Side-chain swaps in a nanobody designed against phiCh1 VP15

The target was VP15, a protein of the virus phiCh1, or possibly one domain of it. The site centred on an acidic helical face bearing Glu26, Glu27, Glu30, Tyr31, Arg33 and Glu34, with His35, Glu46 and the strand residues Leu49 and Val73 nearby. All structures and outcomes described here were computed, and none was measured experimentally.

Target sequence: MIDNYEDRNREQTLNAAGDFSGDRLEEFLEYEREHKNRKTVIEPLERELLTVTTTGRNYVAGLWFDSMSEEKVVRRTTRVEQAIEREELREVD

Starting binder, a 117-residue nanobody: DVQLVESGGGVVQPGGSLRLSCVASGYNLSRYSQGWYRQAPGKEREKVAHIFLGGLTDYADSAKGRFTISRDESKNTVYLQMNSLRPEDTAAYYCRASRYSRKIEYWGQGTLVTVSS

Computed backbone of the complex, before any changes:
């Protein structure tokens, strides 16, 4: 999952997860919960996850949606936030 | 409607092997993590093996080297190959499917494994 996971402290773990995409970040969060289960790692990283859907277009912010009912788990990025602000994506709780 | 159905449990001698199957319906395996858990009488349920969303596998210390989790997406089925079985492996074995970001989990009804001479 993350190289040297057992030896990494909170800060080292957060830094190692800094480049994870939405799917990989979600996989890592599940891994952390099943192992060290550190809230100080989980909570910051959970804030980086969003569930989104398209408001109409099939291709939005680098994401392909098959339909308006498809939901995707993505990492919070400037591109995604701008798409939400422009109402091209909608955040799903 | 999501359903998980375990099979393949039974009675086996120490040192024997069993292959457990968990047939899923109502979802695609590739969209969830899956795992096997077990509960012996009077004990808490414990993880045996897990396949994470991206396909990484993980095992409890008691299972490493003896058990192998796998899945066949074409049959929507998760397997647990159990080799070199010991009396302490006797338990009810449960299949679990989960998706962390949606706080969803599903459990099967379990299949009983008894290892005795």
């Amino acid at each position: 999952m993350i190289d040297n996971y057992e030896d990494r402290n909170r800060e080292q773990t957060l830094n190692a997860a800094g480049d994870f995409s939405g799917d990989r970040l979600e996989e890592f969060l599940e891994y952390e919960r099943e192992h060290k289960n550190r809230k100080t790692v989980i909570e910051p990283l959970e804030r980086e996850l969003l569930t989104v859907t398209t408001t109409g277009r099939n291709y939005v912010a680098g994401l392909w949606f098959d339909s308006m009912s498809e939901e995707k788990v993505v990492r919070r990025t400037t591109r995604v936030e701008q798409a939400i602000e422009r109402e091209e994506l909608r955040e799903v709780d | 409607d999501v359903q998980l159905v375990e099979s393949g449990g039974g009675v086996v001698q120490p040192g024997g092997s069993l292959r457990l199957s968990c047939v899923a319906s109502g979802y695609n395996l590739s969209r969830y993590s899956q795992g096997w858990y077990r509960q012996a009488p009077g004990k808490e349920r414990e993880k045996v093996a897990h396949i994470f969303l991206g396909g990484l596998t993980d095992y409890a210390d008691s299972a490493k080297g003896r058990f192998t989790i796998s899945r066949d997406e074409s049959k929507n089925t998760v397997y647990l190959q159990m080799n070199s079985l010991r009396p302490e492996d006797t338990a009810a074995y449960y299949c679990r499917a989960s998706r962390y970001s949606r706080k969803i989990e599903y459990w099967g009804q379990g299949t009983l494994v008894t290892v005795s001479s």

Residues are numbered sequentially along each chain, not by an antibody scheme. Each round introduced binder swaps into the current lead, initially the starting design, and was compared with it.

Round 1. Arg31Pro + Gly54Asn + Ser101Arg gave a large predicted loss. Binder Ser101 had hydrogen-bonded to target Glu26, and the Gly54 backbone to target Glu27, whereas Arg31 had only grazed the target. The variant could not be placed reliably, so the cause remained unclear.

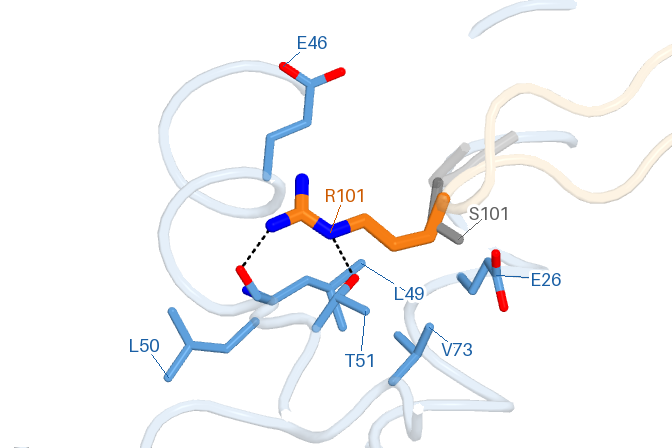
Ser101Arg near target Glu26, Glu46 and Leu49, with the old side chain gray, the new one orange and target residues blue. In every panel, a dashed line is a polar contact in that particular model; some don't hold up in repeat predictions, and the text doesn't count them.

Round 2. With Phe52Tyr + Arg99His + Tyr100Leu, predicted affinity fell sharply, and no dependable complex emerged. Binder Phe52 had rested on target Glu27, Glu30 and Tyr31. In CDR3, Arg99 had formed a salt bridge with target Glu26, and Tyr100 had hydrogen-bonded to target Arg33 and Glu46, bonds that leucine's side chain cannot make.

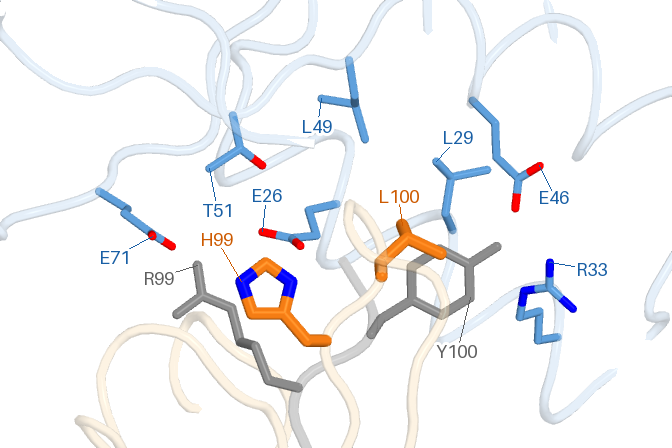
Tyr100Leu and Arg99His near target Glu26, Arg33 and Glu46.

Round 3. Arg99Tyr + Tyr100Met was expected to be a much weaker binder. Its placement was also uncertain, but giving up both the charge facing target Glu26 and the hydrogen-bonding ring at position 100 was a plausible cause.

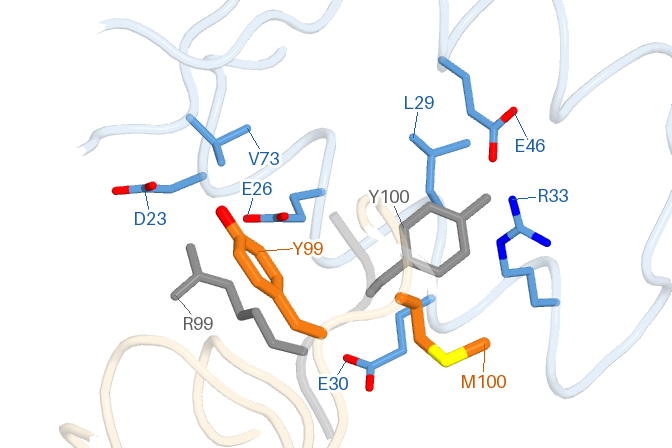
Tyr100Met and Arg99Tyr near target Glu26, Glu30 and Arg33.

Round 4. Ser98Phe + Ser101Met produced a large predicted gain and became the current lead. Binder Ser98 had hardly reached target Glu30, whereas phenylalanine lay against Glu30 and Glu34. Met101 exchanged serine's hydrogen bonds to target Glu26 for packing on Glu26, Glu46 and Leu49. Glutamate has a nonpolar stem, and covering such surface probably outweighed the lost bonds, including binder Lys47's salt bridge to target Glu34.

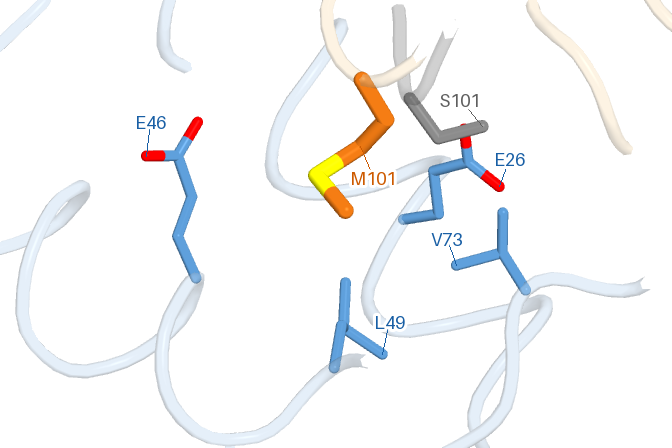
Ser101Met near target Glu26, Glu46, Leu49 and Val73.

Round 5. Phe52Tyr + Leu56Phe left predicted affinity essentially unchanged, and the current lead stayed. In CDR2, Tyr52 touched the same residues as phenylalanine had. Binder Phe56 retained contact with target Tyr31 and Glu27 and added Met1, while binder Met101 lost target Glu46.

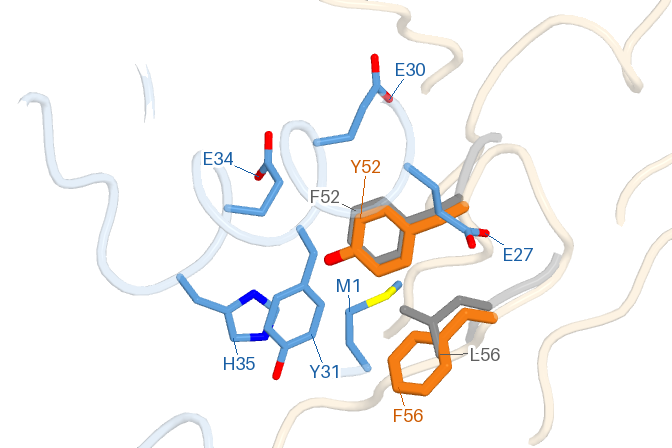
Phe52Tyr and Leu56Phe near target Met1, Glu27 and Tyr31.

Round 6. Predicted affinity fell with Phe52Tyr + Leu53Arg + Phe98Ser. Binder Arg53 formed salt bridges with target Asp23 and Glu26, replacing leucine's packing on Glu26, Glu27 and Glu30. Ser98 scarcely reached the helix, and binder residues 55 and 56 lost backbone bonds to target Glu27. The new charge pairs apparently did not compensate.

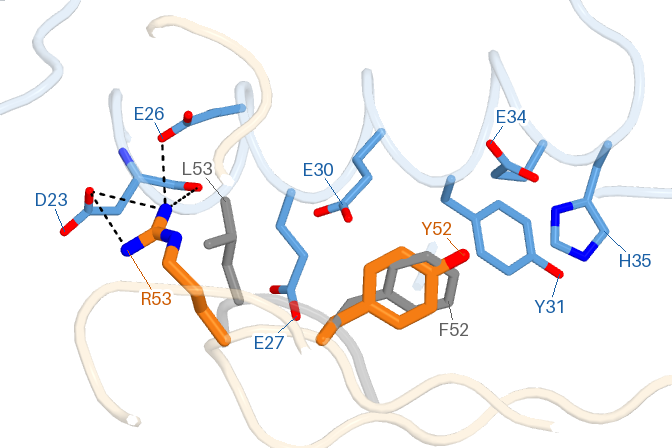
Phe52Tyr and Leu53Arg near target Asp23, Glu26 and Glu27.

Round 7. Leu56Phe + Arg102Leu + Glu105Asp raised predicted affinity and became the current lead. Binder Phe56 again added target Met1. Leu102 packed against target Val73, replacing arginine's contact with Thr51 and salt bridge with Glu71. Position 105 made no lasting contact before or after. Nonpolar packing may have helped, but no swap was isolated, and Leu56Phe had already appeared in a neutral pair.

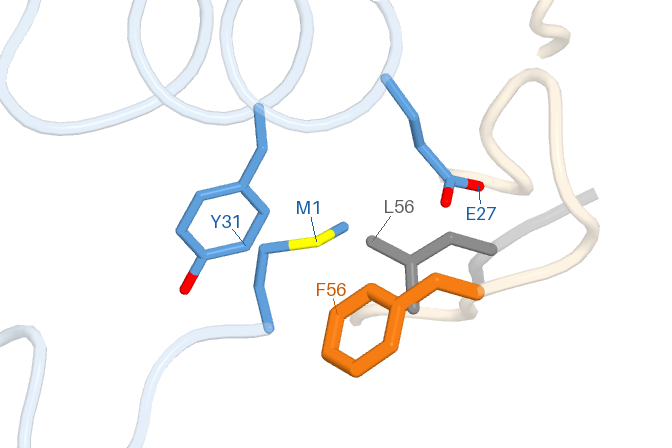
Leu56Phe near target Met1, Glu27 and Tyr31.

Round 8. Ser33Thr + Gly54Ser brought a predicted loss. Binder Thr33, in CDR1, kept the hydrogen bond to target Glu30, and Ser54 added one to Glu27. However, binder Leu53 stopped packing on target Glu26 and Glu27, and Phe52 on Glu34, suggesting that the extra bulk disturbed CDR2.

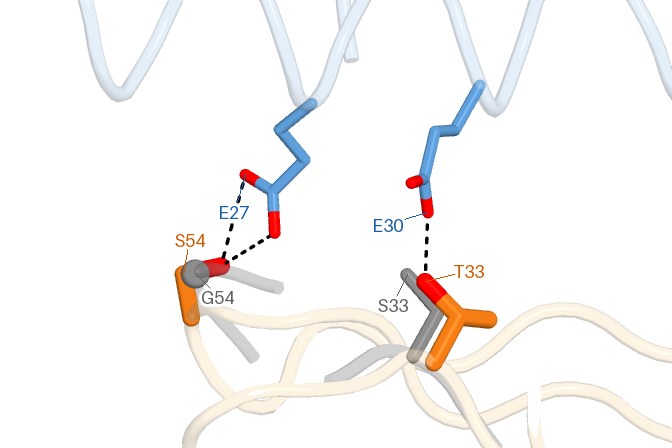
Gly54Ser and Ser33Thr near target Glu27 and Glu30.

Round 9. For Phe52Tyr + Arg99Tyr + Lys103Arg, predicted affinity dropped steeply. Binder Tyr52 preserved its contacts, but Tyr99 replaced the salt bridge to target Glu26 with a hydrogen bond and packing on Glu30 and Val73. Arg103 lost lysine's bond to the backbone of target Asp93, and binder Ser33 lost its bond to target Glu30. The missing charge at 99 was a likely contributor.

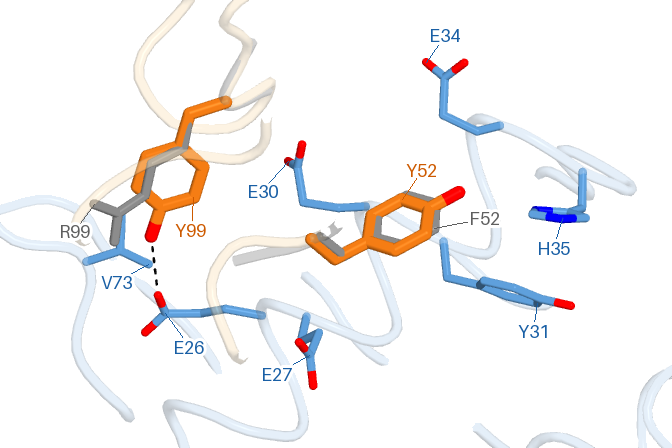
Phe52Tyr and Arg99Tyr near target Glu26, Glu30 and Val73.

Round 10. His50Lys + Leu53His + Arg99His was expected to bind more weakly. Binder Lys50 gained salt bridges to target Glu30 and Glu34, but His99 only brushed Glu26. His53 lay on target Asp23 and Glu27, leaving Glu26 and Glu30, and two CDR2 backbone bonds to Glu27 disappeared. Extra charge pairs again seemed a poor substitute for fit.

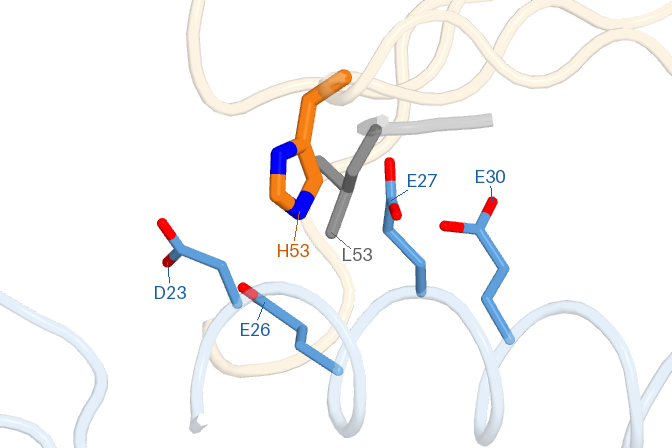
Leu53His near target Asp23, Glu26, Glu27 and Glu30.

Round 11. A large predicted loss followed Phe98Leu + Arg99Tyr. Binder Leu98 hardly reached the helix that phenylalanine had covered, and Tyr99 again offered target Glu26 a hydrogen bond without a charge. Binder Arg96 also lost its salt bridge to target Glu34. As in round 6, position 98 appeared to need the ring's reach.

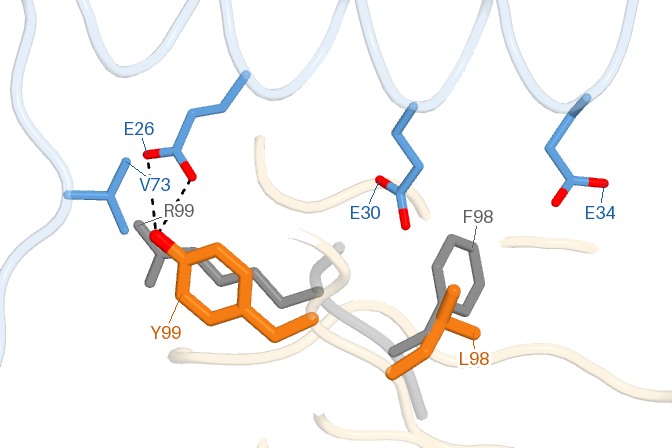
Arg99Tyr and Phe98Leu near target Glu26, Glu30 and Glu34.

Round 12. Leu53Phe + Leu102Val lowered predicted affinity. Binder Phe53 touched the same glutamates as leucine had, while the shorter Val102 almost lost target Val73. Reduced reach was the visible explanation, although a cost from Phe53 could not be excluded.

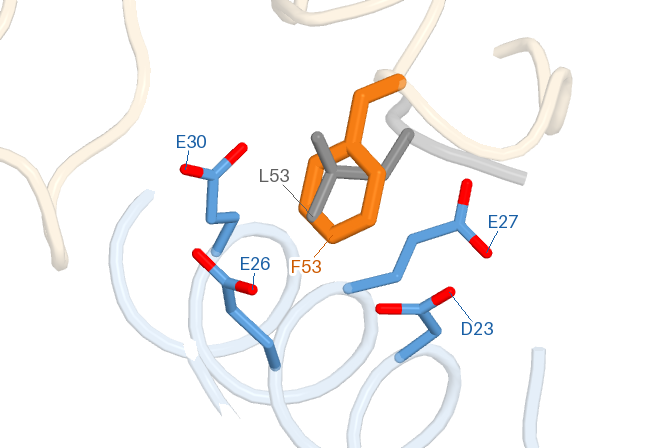
Leu53Phe near target Glu26, Glu27 and Glu30.

Round 13. Leu53Tyr + Tyr100Lys caused a steep fall in predicted affinity. Binder Tyr100 had packed on target Glu30, Arg33 and Glu34 and hydrogen-bonded to both glutamates. Lysine kept only Arg33, whose like charge probably repelled it. Binder Tyr53 gained hydrogen bonds to target Asp23, Glu26 and Glu27, but residues 55 and 56 lost their backbone bonds to Glu27.

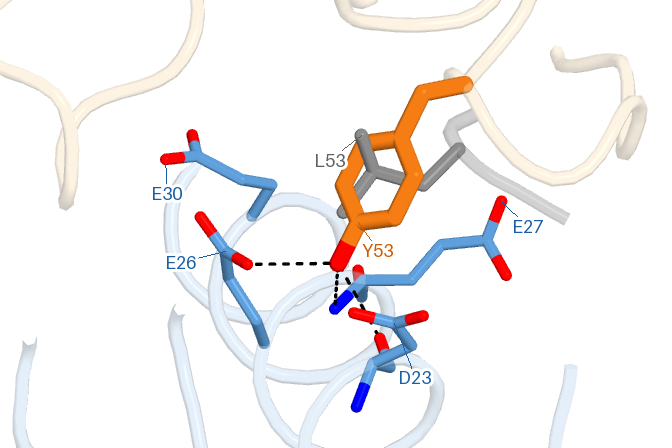
Leu53Tyr near target Asp23, Glu26 and Glu27.

Round 14. Arg96Lys + Tyr100Phe was expected to be a far weaker binder. Binder Lys96 did not maintain arginine's salt bridge to target Glu34. Phe100, lacking the hydroxyl, also left Glu34 and reached target Leu29, Ile42 and Glu46. Binder Phe98 lost that glutamate too, suggesting that the grip on it mattered.

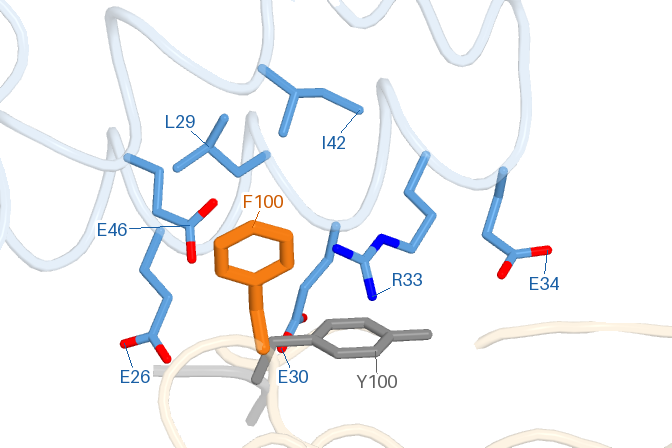
Tyr100Phe near target Leu29, Arg33, Glu34 and Ile42.

Round 15. Predicted affinity fell heavily with Phe52Tyr + Asp58Tyr + Arg99Ser. The swaps removed binder Asp58, which had hydrogen-bonded to target His35, and the charge paired with target Glu26. Without a trustworthy model of the complex, the loss could not be apportioned.

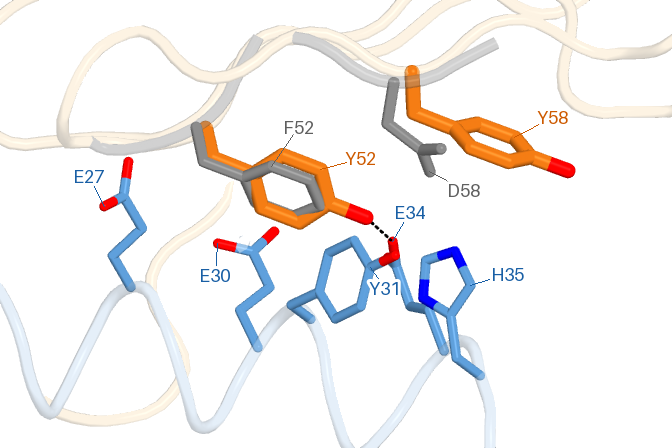
Phe52Tyr and Asp58Tyr near target Tyr31, Glu34 and His35.

Round 16. Ser33Leu + Phe56Ser resulted in a large predicted loss. Binder Leu33 touched target Glu30 but lacked serine's hydrogen bond. Ser56 gave up the ring's packing on target Met1 and Tyr31 and the backbone bond to Glu27. Both changes plausibly contributed.

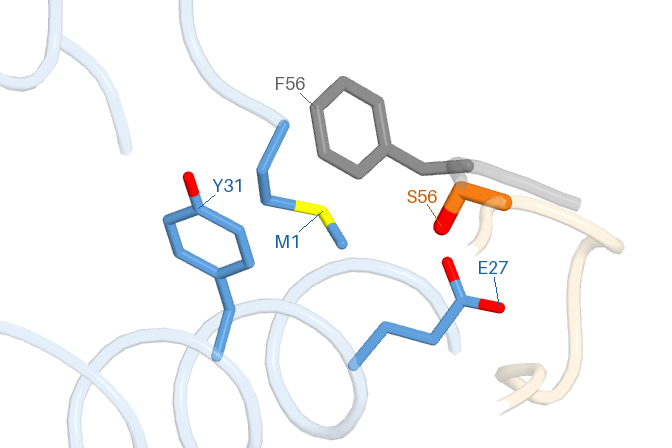
Phe56Ser near target Met1, Glu27 and Tyr31.

Round 17. Ser33Asp + Phe56Leu + Asp58Thr sharply reduced predicted affinity and yielded no reliable placement. Aspartate at binder position 33 would probably have repelled serine's partner, target Glu30, and Thr58 may have missed target His35. Leu56 had been tolerated in earlier leads, making it a less likely cause.

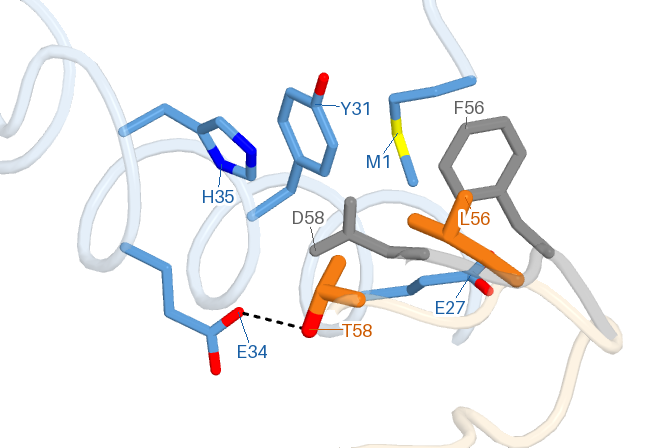
Phe56Leu and Asp58Thr near target Met1, Tyr31 and His35.

The best design came from round 7 and carried Leu56Phe + Ser98Phe + Ser101Met + Arg102Leu + Glu105Asp. Its predicted affinity was far above that of the start, with moderate confidence in the modelled interface.

Final sequence: DVQLVESGGGVVQPGGSLRLSCVASGYNLSRYSQGWYRQAPGKEREKVAHIFLGGFTDYADSAKGRFTISRDESKNTVYLQMNSLRPEDTAAYYCRAFRYMLKIDYWGQGTLVTVSS

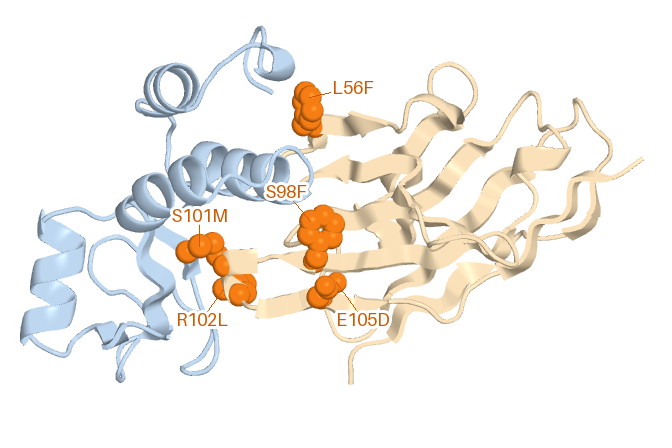
The final complex, with the target pale blue, the binder pale orange and side chains differing from the start as orange spheres.

Because swaps always came in groups, preferences at single positions remained inferences. The predictions favored close packing on this acidic target: binder Phe98 over target Glu30 and Glu34, a long nonpolar Met101 reaching target Leu49, and Leu102 against target Val73. In CDR2, they favored a ring at 52, leucine at 53, glycine at 54 and a large hydrophobic residue at 56, with backbone bonds to target Glu27 intact.

The favored polar anchors were binder Arg99 to target Glu26, binder Arg96 and Tyr100 to target Glu34, binder Ser33 to target Glu30, and binder Asp58 to target His35. Every variant replacing Arg99 or Tyr100 had lower predicted affinity. The predictions argued against shortening binder residues 98 or 102, enlarging 33 or 54, placing like charges beside target Glu30 or Arg33, and adding salt bridges at the expense of packing.